# Fitting an antibody Fv to HypA

An exposed tryptophan sits on a β-strand of the hydrogenase maturation factor HypA, near a strand of charged and hydrophobic residues. An antibody Fv directed at this surface was mutated in rounds, each variant being compared with the best design so far, the incumbent. All structures and effects on binding were computed, and none was tested experimentally.

Target: MSLTEGVVRILEDQAAEHGFTRVKTVWLEIGELSTVVPESMEFCFDAVARGNPLTEGAKLEIIRVPGTAWCMDCSKSVHVTSRVDLCPDCGGAKLAVTTGEEMRIKEMEVE

Starting Fv: VH: QITLKESGPTLVKPTQTLTLTCTFSGFKFRTHLGDSSWIRQPPGKALEWLALIYFDDDKKNNPSLKSRLTVTKDTSKNQVVLTMTNMDPVDTATYYCARDDAPDRKEYWGQGTLVTVSS VL: DIQMTQSPSSLSTSVGDRVTITCRASQGIVNFLAWYQQKPGKAPKLLIYEASKLASGVASRFSGSGSGTDFTFTISSLQPEDVATYFCQQKDYYGYTFGQGTKLEIK

In silico complex, binder last:
């Protein structure tokens, strides 16, 4: 809920700065390692957007960002699907997540 | 369609600061906020990524050039600005701006501007 | 930094031939590799992203494969308009390094 309200607040701030009155589409990057569930984000966005003239009827498009981590034992980047994964190549636990924790607005269409 | 154009000086003396502006036009709607990057290519050499600025003003700079680069944007003017300090003849290159367009799964590039660094 | 090594550095072949270009990363980059086409005096054009996915509007004769450190770019049947320099780029690790390029010409 608060994350979705934060997104709408950013849209309101941008509308005030740039003078647009309607948001048609927002592209949101959500990392695979984020605790945010994309379906929950879509549902909450619809609820928070409803009744707001700026965001009424706006579409939220989710872009998934794959999780990657640096394996210190293998000295390479590996794909991970959770923060508790072991290195798929060596089984080591010395992983430093490099991508997949993001939640950010990538792009928007406005009127 | 979406068009990007680099502008700025084409000749710079060593030690001077380079400022390049990338201007976006041709958006279907009035405001189209997104990520922008700068890339350069020395004559006859490989492309080198310089910097990325996100919608929320978060930035990534090429680590080998990090202290020399500043990227800013002005979304009201549809502009992104690259500033690069302490220019040297090895920095002679064609400088491109580029933009990733999420709806189309395309990258849009400017035509590039050649910047020559010589005394 | 991750270094990207392309092979060959140049290639001359005939219209209709199959073209293969390889790119090797100095360390694993999963599948975060892009292929670009650059014609003289023009900006690069994205052809392939995530090693094997065709960018919007790109002809189906272009393809890519590979993961980890070894990647391949293929033109199934070379056309005259495919004369260009081709670059790979890793988009996994900070720095987003490009390969040195492969110049493709027609005999």
């Amino acid at each position: 809920m608060s994350l979705t309200e934060g997104v709408v607040r950013i849209l309101e701030d941008q509308a005030a700065e740039h003078g647009f009155t309607r948001v048609k589409t927002v592209w949101l990057e959500i990392g695979e390692l984020s605790t945010v569930v994309p379906e929950s984000m879509e549902f909450c966005f619809d609820a928070v957007a409803r009744g707001n003239p700026l965001t009424e009827g706006a579409k939220l498009e989710i872009i998934r960002v794959p999780g990657t981590a640096w394996c210190m034992d293998c000295s390479k980047s590996v794909h991970v699907t959770s923060r508790v994964d072991l290195c798929p190549d060596c089984g080591g636990a010395k992983l430093a997540v490099t991508t997949g924790e993001e939640m950010r607005i990538k792009e928007m269409e406005v009127e | 369609q979406i068009t990007l154009k680099e502008s700025g000086p084409t000749l710079v003396k060593p030690t001077q600061t380079l400022t390049l502006t990338c201007t976006f036009s041709g958006f279907k709607f009035r405001t189209h906020l997104g990520d922008s990057s700068w890339i350069r290519q020395p004559p006859g050499k490989a492309l080198e990524w310089l910097a990325l600025i996100y919608f929320d003003d978060d930035k990534k700079n090429n680590p080998s050039l990090k202290s020399r680069l500043t990227v800013t944007k002005d979304t009201s003017k549809n502009q992104v600005v690259l500033t690069m300090t302490n220019m040297d003849p090895v920095d002679t290159a064609t400088y491109y701006c580029a933009r990733d367009d999420a709806p189309d799964r395309k990258e849009y590039w400017g035509q590039g501007t050649l910047v020559t660094v010589s005394s | 930094d991750i270094q990207m090594t392309q092979s060959p550095s140049s290639l001359s072949t005939s219209v209709g031939d199959r073209v293969t270009i390889t790119c090797r990363a100095s360390q694993g980059i999963v599948n975060f590799l892009a292929w670009y086409q650059q014609k003289p005096g023009k900006a690069p054009k994205l052809l392939i992203y995530e090693a094997s996915k065709l960018a919007s509007g790109v002809a189906s004769r272009f393809s890519g494969s590979g993961s980890g450190t070894d990647f391949t770019f293929t033109i199934s049947s070379l056309q005259p308009e495919d004369v260009a320099t081709y670059f790979c780029q890793q988009k996994d690790y900070y720095g987003y390094t490009f390969g040195q390029g492969t110049k493709l010409e027609i005999k």

Numbering is sequential along each chain. HC and LC mark the binder's heavy and light chains, and unprefixed residues belong to HypA.

In the starting model, the tryptophan, Trp27, lay against HC Ala102 and HC Pro103. HC aspartates formed salt bridges with Arg104 and Lys106, while the LC reached Pro66, Thr68 and the strand from Ser77 to His79.

## Round 1

The binder received HC Asp56Tyr, HC Arg99Leu and LC Asp92Gly, and a large impairment of predicted binding followed. HC Asp56 had paired with Arg104, HC Arg99 had grazed Glu107, and LC Asp92 had hydrogen-bonded to Ser77. The variant could not be placed reliably, so blaming the loss of these polar side chains is only an inference. The starting design remained the incumbent.

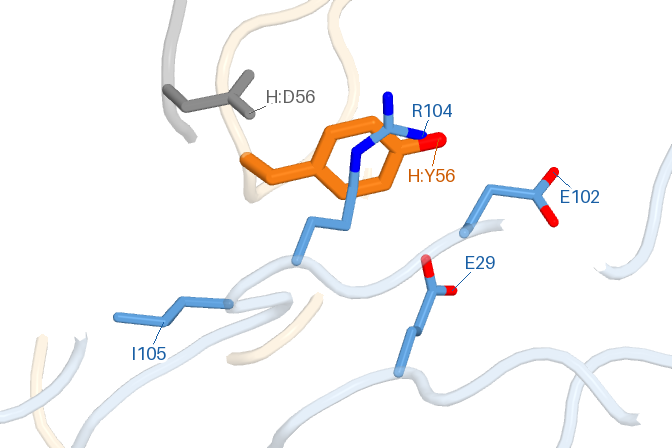
HC Asp56Tyr is overlaid on the earlier pose, with the old side chain gray, the new one orange, and target residues Glu29, Glu102, Arg104 and Ile105 blue. Throughout, dashed lines are the polar contacts of just the one model drawn; the description keeps to bonds found in a majority of the models.

## Round 2

With HC Arg99Asn, LC Val30Tyr and LC Phe32Asp, predicted binding held about level. The new tyrosine kept the valine's contact with His79 and exchanged Val78 for Pro66. LC Asp32 gave up the phenylalanine's contacts with Pro66 and Thr68, and HC Asn99 found no lasting partner. Gains and losses may have cancelled, and the incumbent stayed.

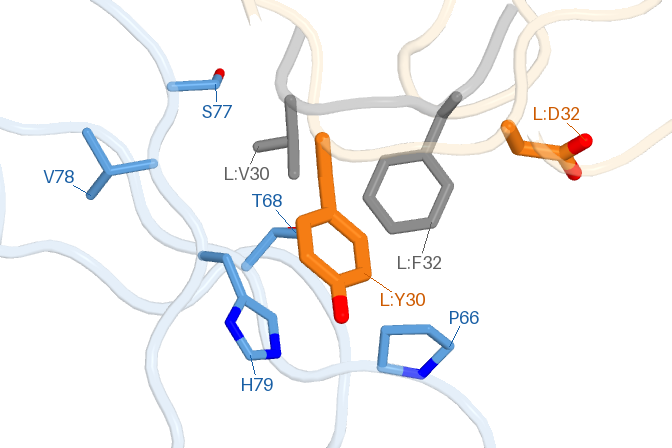
LC Val30Tyr and LC Phe32Asp are shown with Pro66, Thr68, Val78 and His79.

## Round 3

Relative to the incumbent, HC Pro103Lys greatly strengthened the modelled association. The proline, in CDR-H3, had rested on Trp27. Lysine preserved that contact while also lying against Glu109 and forming a salt bridge with it. Its hydrocarbon stem and charged tip plausibly suited an aromatic ring beside a carboxylate. The variant became the incumbent.

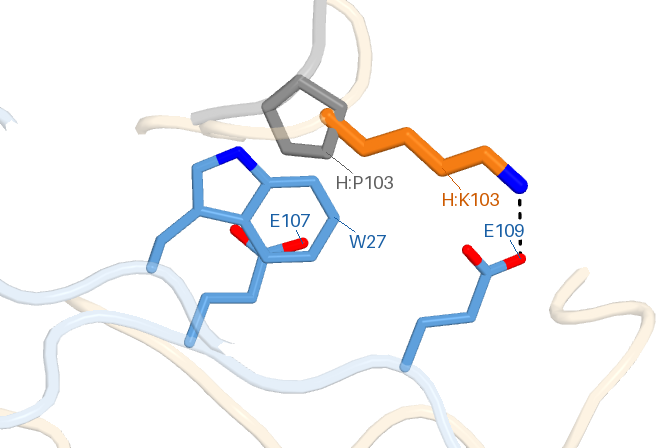
HC Pro103Lys is shown with Trp27, Glu107 and Glu109.

## Round 4

After HC Asp56Asn, HC Arg99Tyr and LC Asp92Gln, predicted affinity was sharply reduced. Arg104 lost its salt bridges to both HC position 56 and the unmutated HC Asp58. HC Arg99, by now paired with Glu107, gave way to a tyrosine offering only a hydrogen bond, whereas LC Gln92 kept the bond to Ser77. Lost charge pairing was the likeliest cause, and the mutations were dropped.

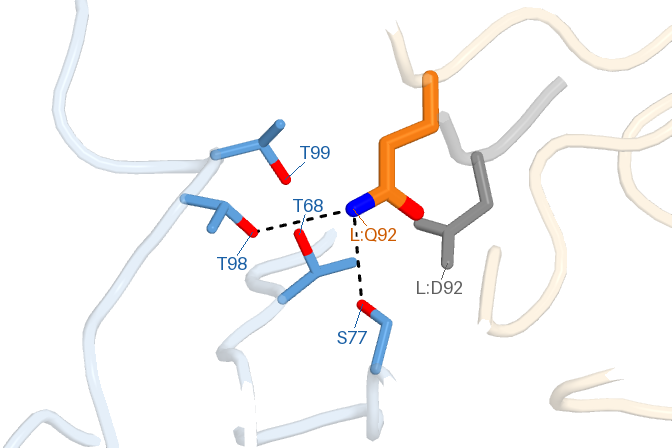
LC Asp92Gln is shown with Thr68, Ser77, Thr98 and Thr99.

## Round 5

With HC Lys28Ser, HC Phe55Trp and LC Tyr93Phe, the binder was predicted to hold HypA less firmly. HC Trp55 retained contact with Gln14, Ile105 and Met108 and added hydrogen bonds to the target backbone. LC position 93 moved from Trp70 to Thr68, Ser77 and Val78, while HC position 28 stayed disengaged. The pose shifted and HC Thr75 lost its hydrogen bond to His18, but the contacts did not clearly explain the decline. The incumbent stood.

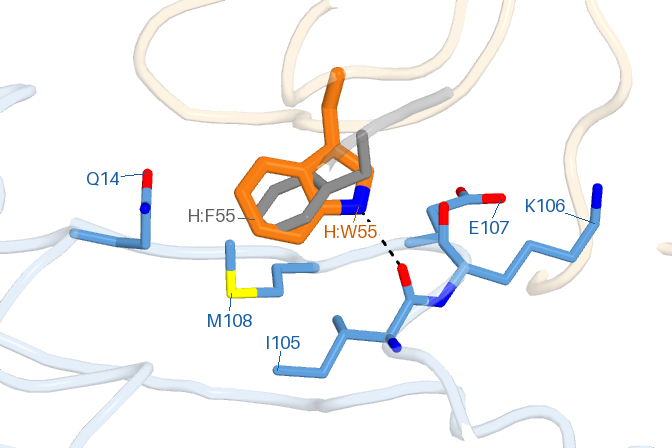
HC Phe55Trp is shown with Gln14, Ile105, Lys106 and Met108.

## Round 6

The binder was changed by HC Thr31Val, LC Val30Lys and LC Gly95Pro, and computed binding was enhanced. In CDR-H1, HC Thr31 had leaned on Glu107. In a shifted pose, valine nestled among His18, Phe20 and Met108 and made a backbone hydrogen bond with Met108, while HC Phe29 made one with Val110. Replacing a hydroxyl with a methyl probably suited this largely nonpolar patch.

LC position 30 moved from Ser77 and Val78 to His79, and LC position 95 remained without a regular partner. No mutation could be credited alone, and all three were carried forward.

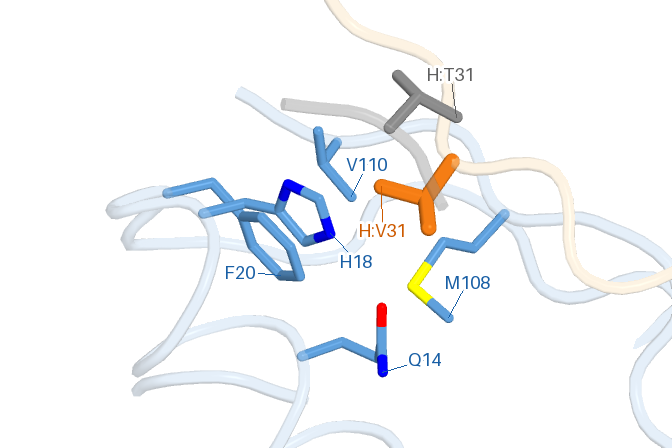
HC Thr31Val is shown with His18, Phe20, Met108 and Val110, the old binder overlaid on the new pose.

## Round 7

With HC Val31Leu, HC Phe55Leu and HC Asp100Glu, predicted binding worsened. HC Leu31 left the valine's patch for Val110, and HC Phe29 lost its backbone bond there, suggesting that leucine's shape displaced the loop. HC Leu55 gained contact with Ile105, but HC Glu100 lacked the aspartate's salt bridge to Lys106. The variant was set aside.

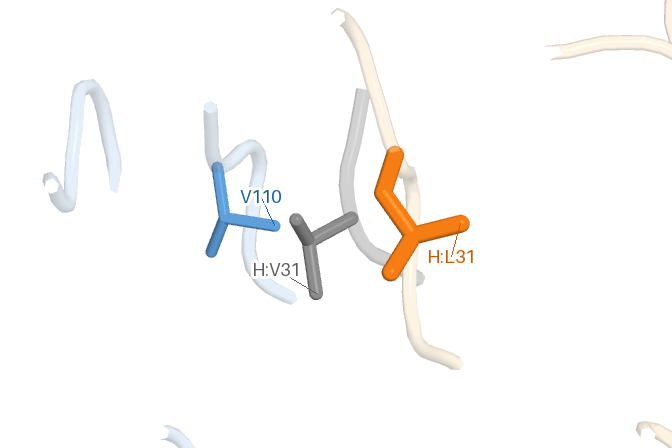
HC Val31Leu is shown with Val110, the old binder overlaid on the new pose.

## Round 8

Compared with the incumbent, HC Arg30Lys, HC Phe55Tyr and HC Asp101Asn weakened the modelled association. HC Arg30 had paired with Glu107 and lain along Glu109, whereas lysine only brushed that strand, perhaps lacking arginine's reach. HC position 55 remained marginal, and removing the charge of HC Asp101 near Glu107 did not rescue the combination. None was kept.

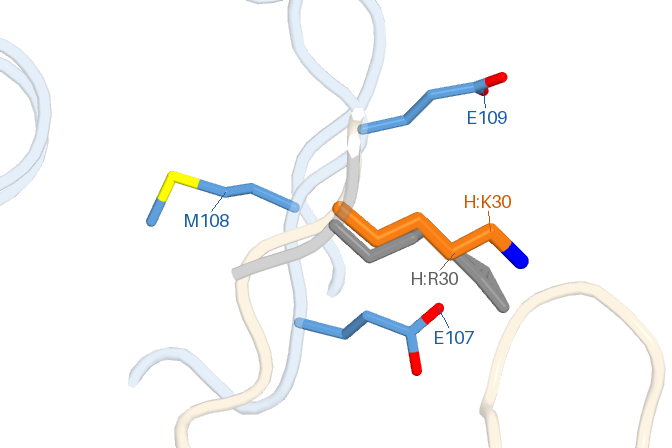
HC Arg30Lys is shown with Glu107, Met108 and Glu109.

## Round 9

After HC Leu33Asp and LC Tyr94Thr, expected affinity fell. HC Leu33 had fitted against Gln14 and Ile105, its backbone bonded to that of Lys106, but aspartate scarcely reached Lys106. LC position 94 also lost contact with Thr99. A carboxylate was probably a poor substitute for leucine's nonpolar surface, although either mutation could have contributed. The incumbent was retained.

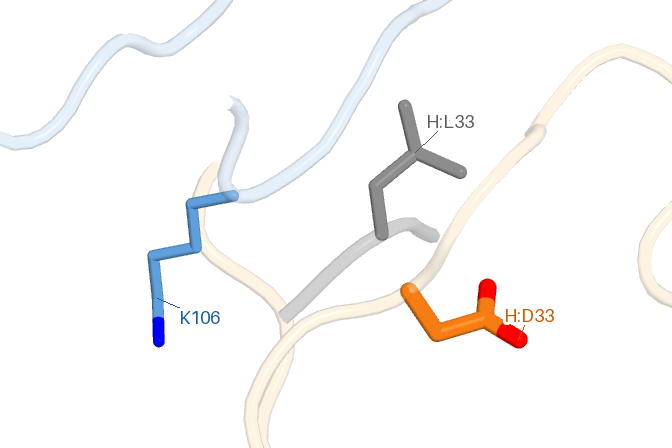
HC Leu33Asp is shown with Lys106, the old binder overlaid on the new pose.

## Round 10

With HC Arg30Lys, HC Lys103Tyr and LC Tyr93Gln, the modelled binder held HypA far less firmly. HC Tyr103 still covered Trp27 and Glu109 but could not form a salt bridge, and HC position 30 again lost its pairing with Glu107. LC Tyr93 had spanned Thr68 and Ser77 through His79, whereas glutamine engaged only Ser77. These losses probably added up, and the variant was discarded.

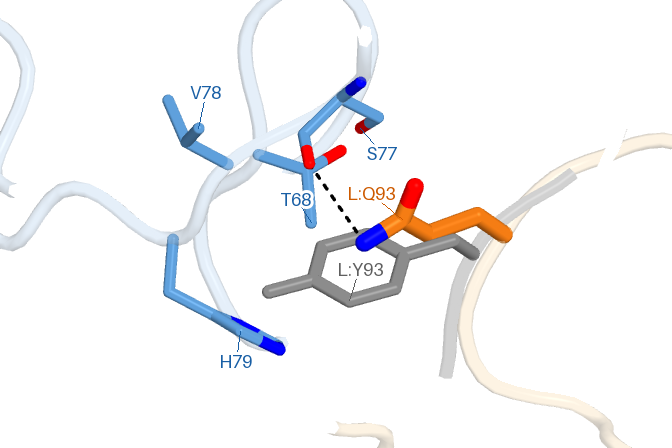
LC Tyr93Gln is shown with Thr68, Ser77, Val78 and His79.

## Round 11

The single mutation HC Val31Asn was followed by a severe impairment of predicted binding. Asparagine lost the contacts with His18 and Phe20 and the backbone bond to Met108, which it now only skimmed. HC Phe29 also lost its backbone bond and HC Arg30 its salt bridge. The valine, which was retained, thus appeared to anchor its neighbours in the loop.

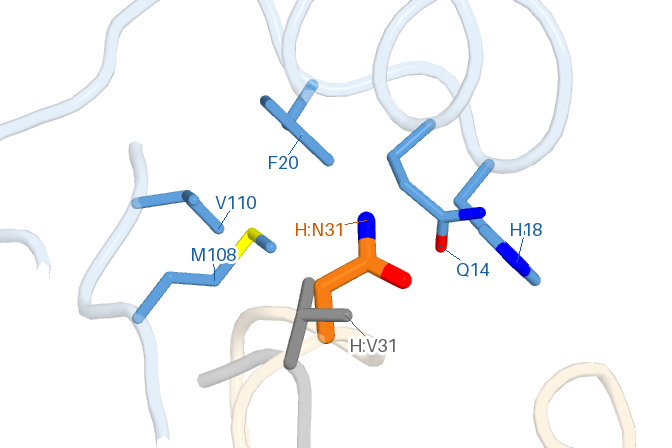
HC Val31Asn is shown with His18, Phe20, Met108 and Val110.

## Round 12

With HC Asp101Tyr and LC Asp92Leu, predicted binding improved. HC Asp101 had placed a negative charge beside Glu107, against which the neutral tyrosine now rested. In CDR-L3, leucine traded the aspartate's hydrogen bond to His79 for contact with Pro66 and Thr68. Reduced repulsion and added nonpolar contact may have outweighed a lost salt bridge between HC Asp35 and Lys106. Both mutations entered the incumbent, their separate effects unresolved.

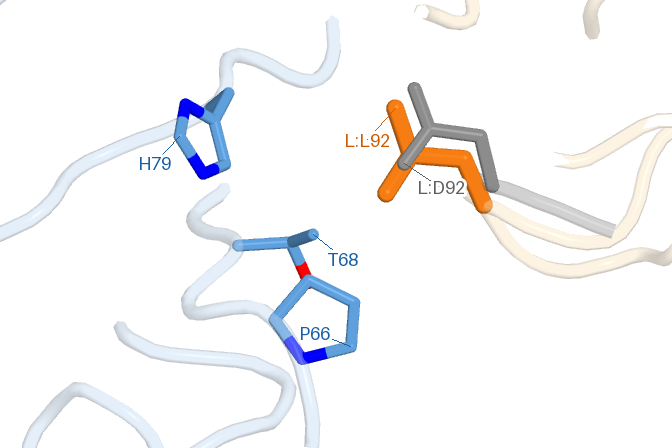
LC Asp92Leu is shown with Pro66, Thr68 and His79.

## Round 13

Relative to the new incumbent, LC Phe32Glu left the modelled association essentially unaltered. The phenylalanine had lain against Pro66, which glutamate hardly reached. That contact apparently contributed little, consistent with round 2. The incumbent kept its phenylalanine.

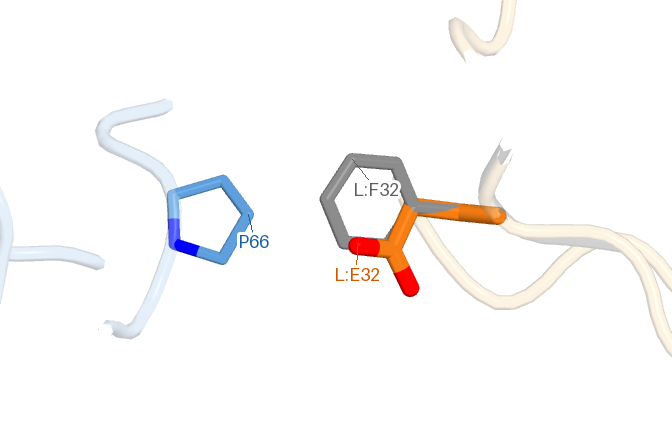
LC Phe32Glu is shown with Pro66.

## Round 14

After HC Arg30Lys, HC Val31Ser and LC Tyr93Phe, computed affinity was reduced. Lysine again failed to pair with Glu107. Serine still touched Met108 but lost the backbone bond and the contacts with Phe20 and Val110. LC Phe93 preserved the ring's packing but, lacking a hydroxyl, made no hydrogen bond to the His79 backbone. Any of these losses could have mattered, and the incumbent stayed.

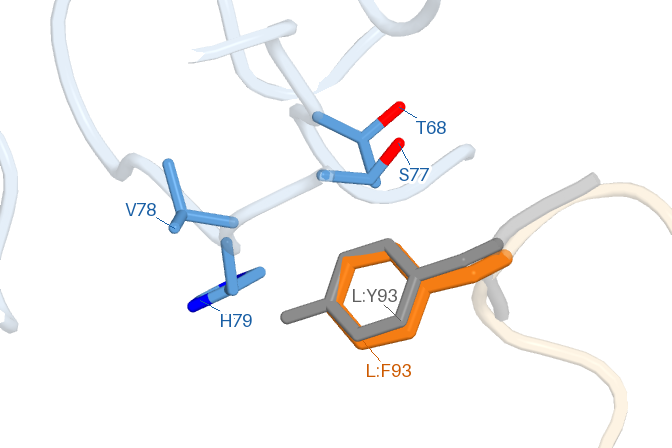
LC Tyr93Phe is shown with Thr68, Ser77, Val78 and His79.

## Round 15

With HC Val31Ile, HC Asp100Glu and HC Ala102Val, the binder was predicted to hold HypA about as firmly. Isoleucine, β-branched like valine, preserved its contacts and also reached His18. HC Glu100 kept the Lys106 salt bridge this time, and HC Val102 remained against Trp27 while extending to Ile63. The extra contacts brought no evident benefit, so the mutations were not adopted.

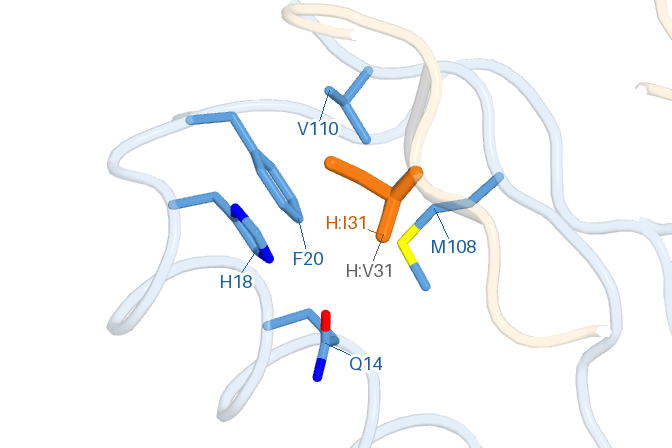
HC Val31Ile is shown with His18, Phe20, Met108 and Val110.

## What HypA wants from a binder

The best design was that of round 12, predicted to bind far better than the start. It carried HC Thr31Val, HC Asp101Tyr, HC Pro103Lys, LC Val30Lys, LC Asp92Leu and LC Gly95Pro.

Final Fv: VH: QITLKESGPTLVKPTQTLTLTCTFSGFKFRVHLGDSSWIRQPPGKALEWLALIYFDDDKKNNPSLKSRLTVTKDTSKNQVVLTMTNMDPVDTATYYCARDYAKDRKEYWGQGTLVTVSS VL: DIQMTQSPSSLSTSVGDRVTITCRASQGIKNFLAWYQQKPGKAPKLLIYEASKLASGVASRFSGSGSGTDFTFTISSLQPEDVATYFCQQKLYYPYTFGQGTKLEIK

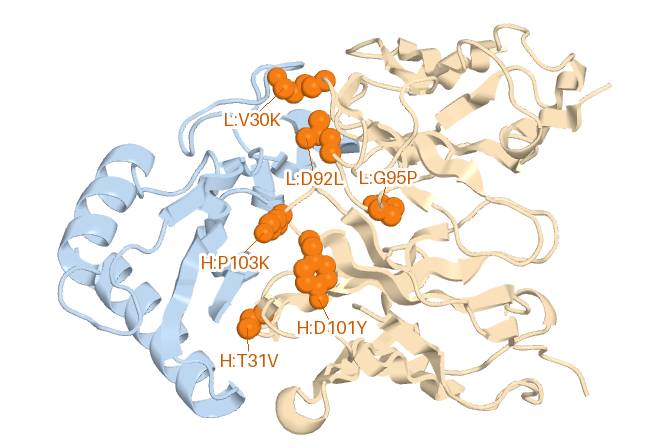
The final complex is shown with HypA pale blue, the binder pale orange, and side chains that differ from the start as orange spheres.

The predictions favored a binder that laid its CDR-H1 backbone along Lys106 through Val110 and complemented the side chains of that strand. Single mutations gave the clearest support to lysine at HC 103, against Trp27 and Glu109, and to valine at HC 31, against Phe20 and Met108. Isoleucine also appeared to fit there, suggesting a preference for a nonpolar, β-branched side chain.

Grouped mutations pointed less certainly to arginine at HC 30 and tyrosine at HC 101 beside Glu107, leucine at HC 33 against Ile105, and aspartate at HC 56 facing Arg104. They also favored leucine at LC 92 against Pro66 and Thr68, and tyrosine at LC 93 along Ser77 through His79. LC 32 tolerated an acidic replacement.

The models argued against polar residues or leucine at HC 31, a carboxylate at HC 33, and giving up the salt bridges to Arg104, Glu107 or Glu109.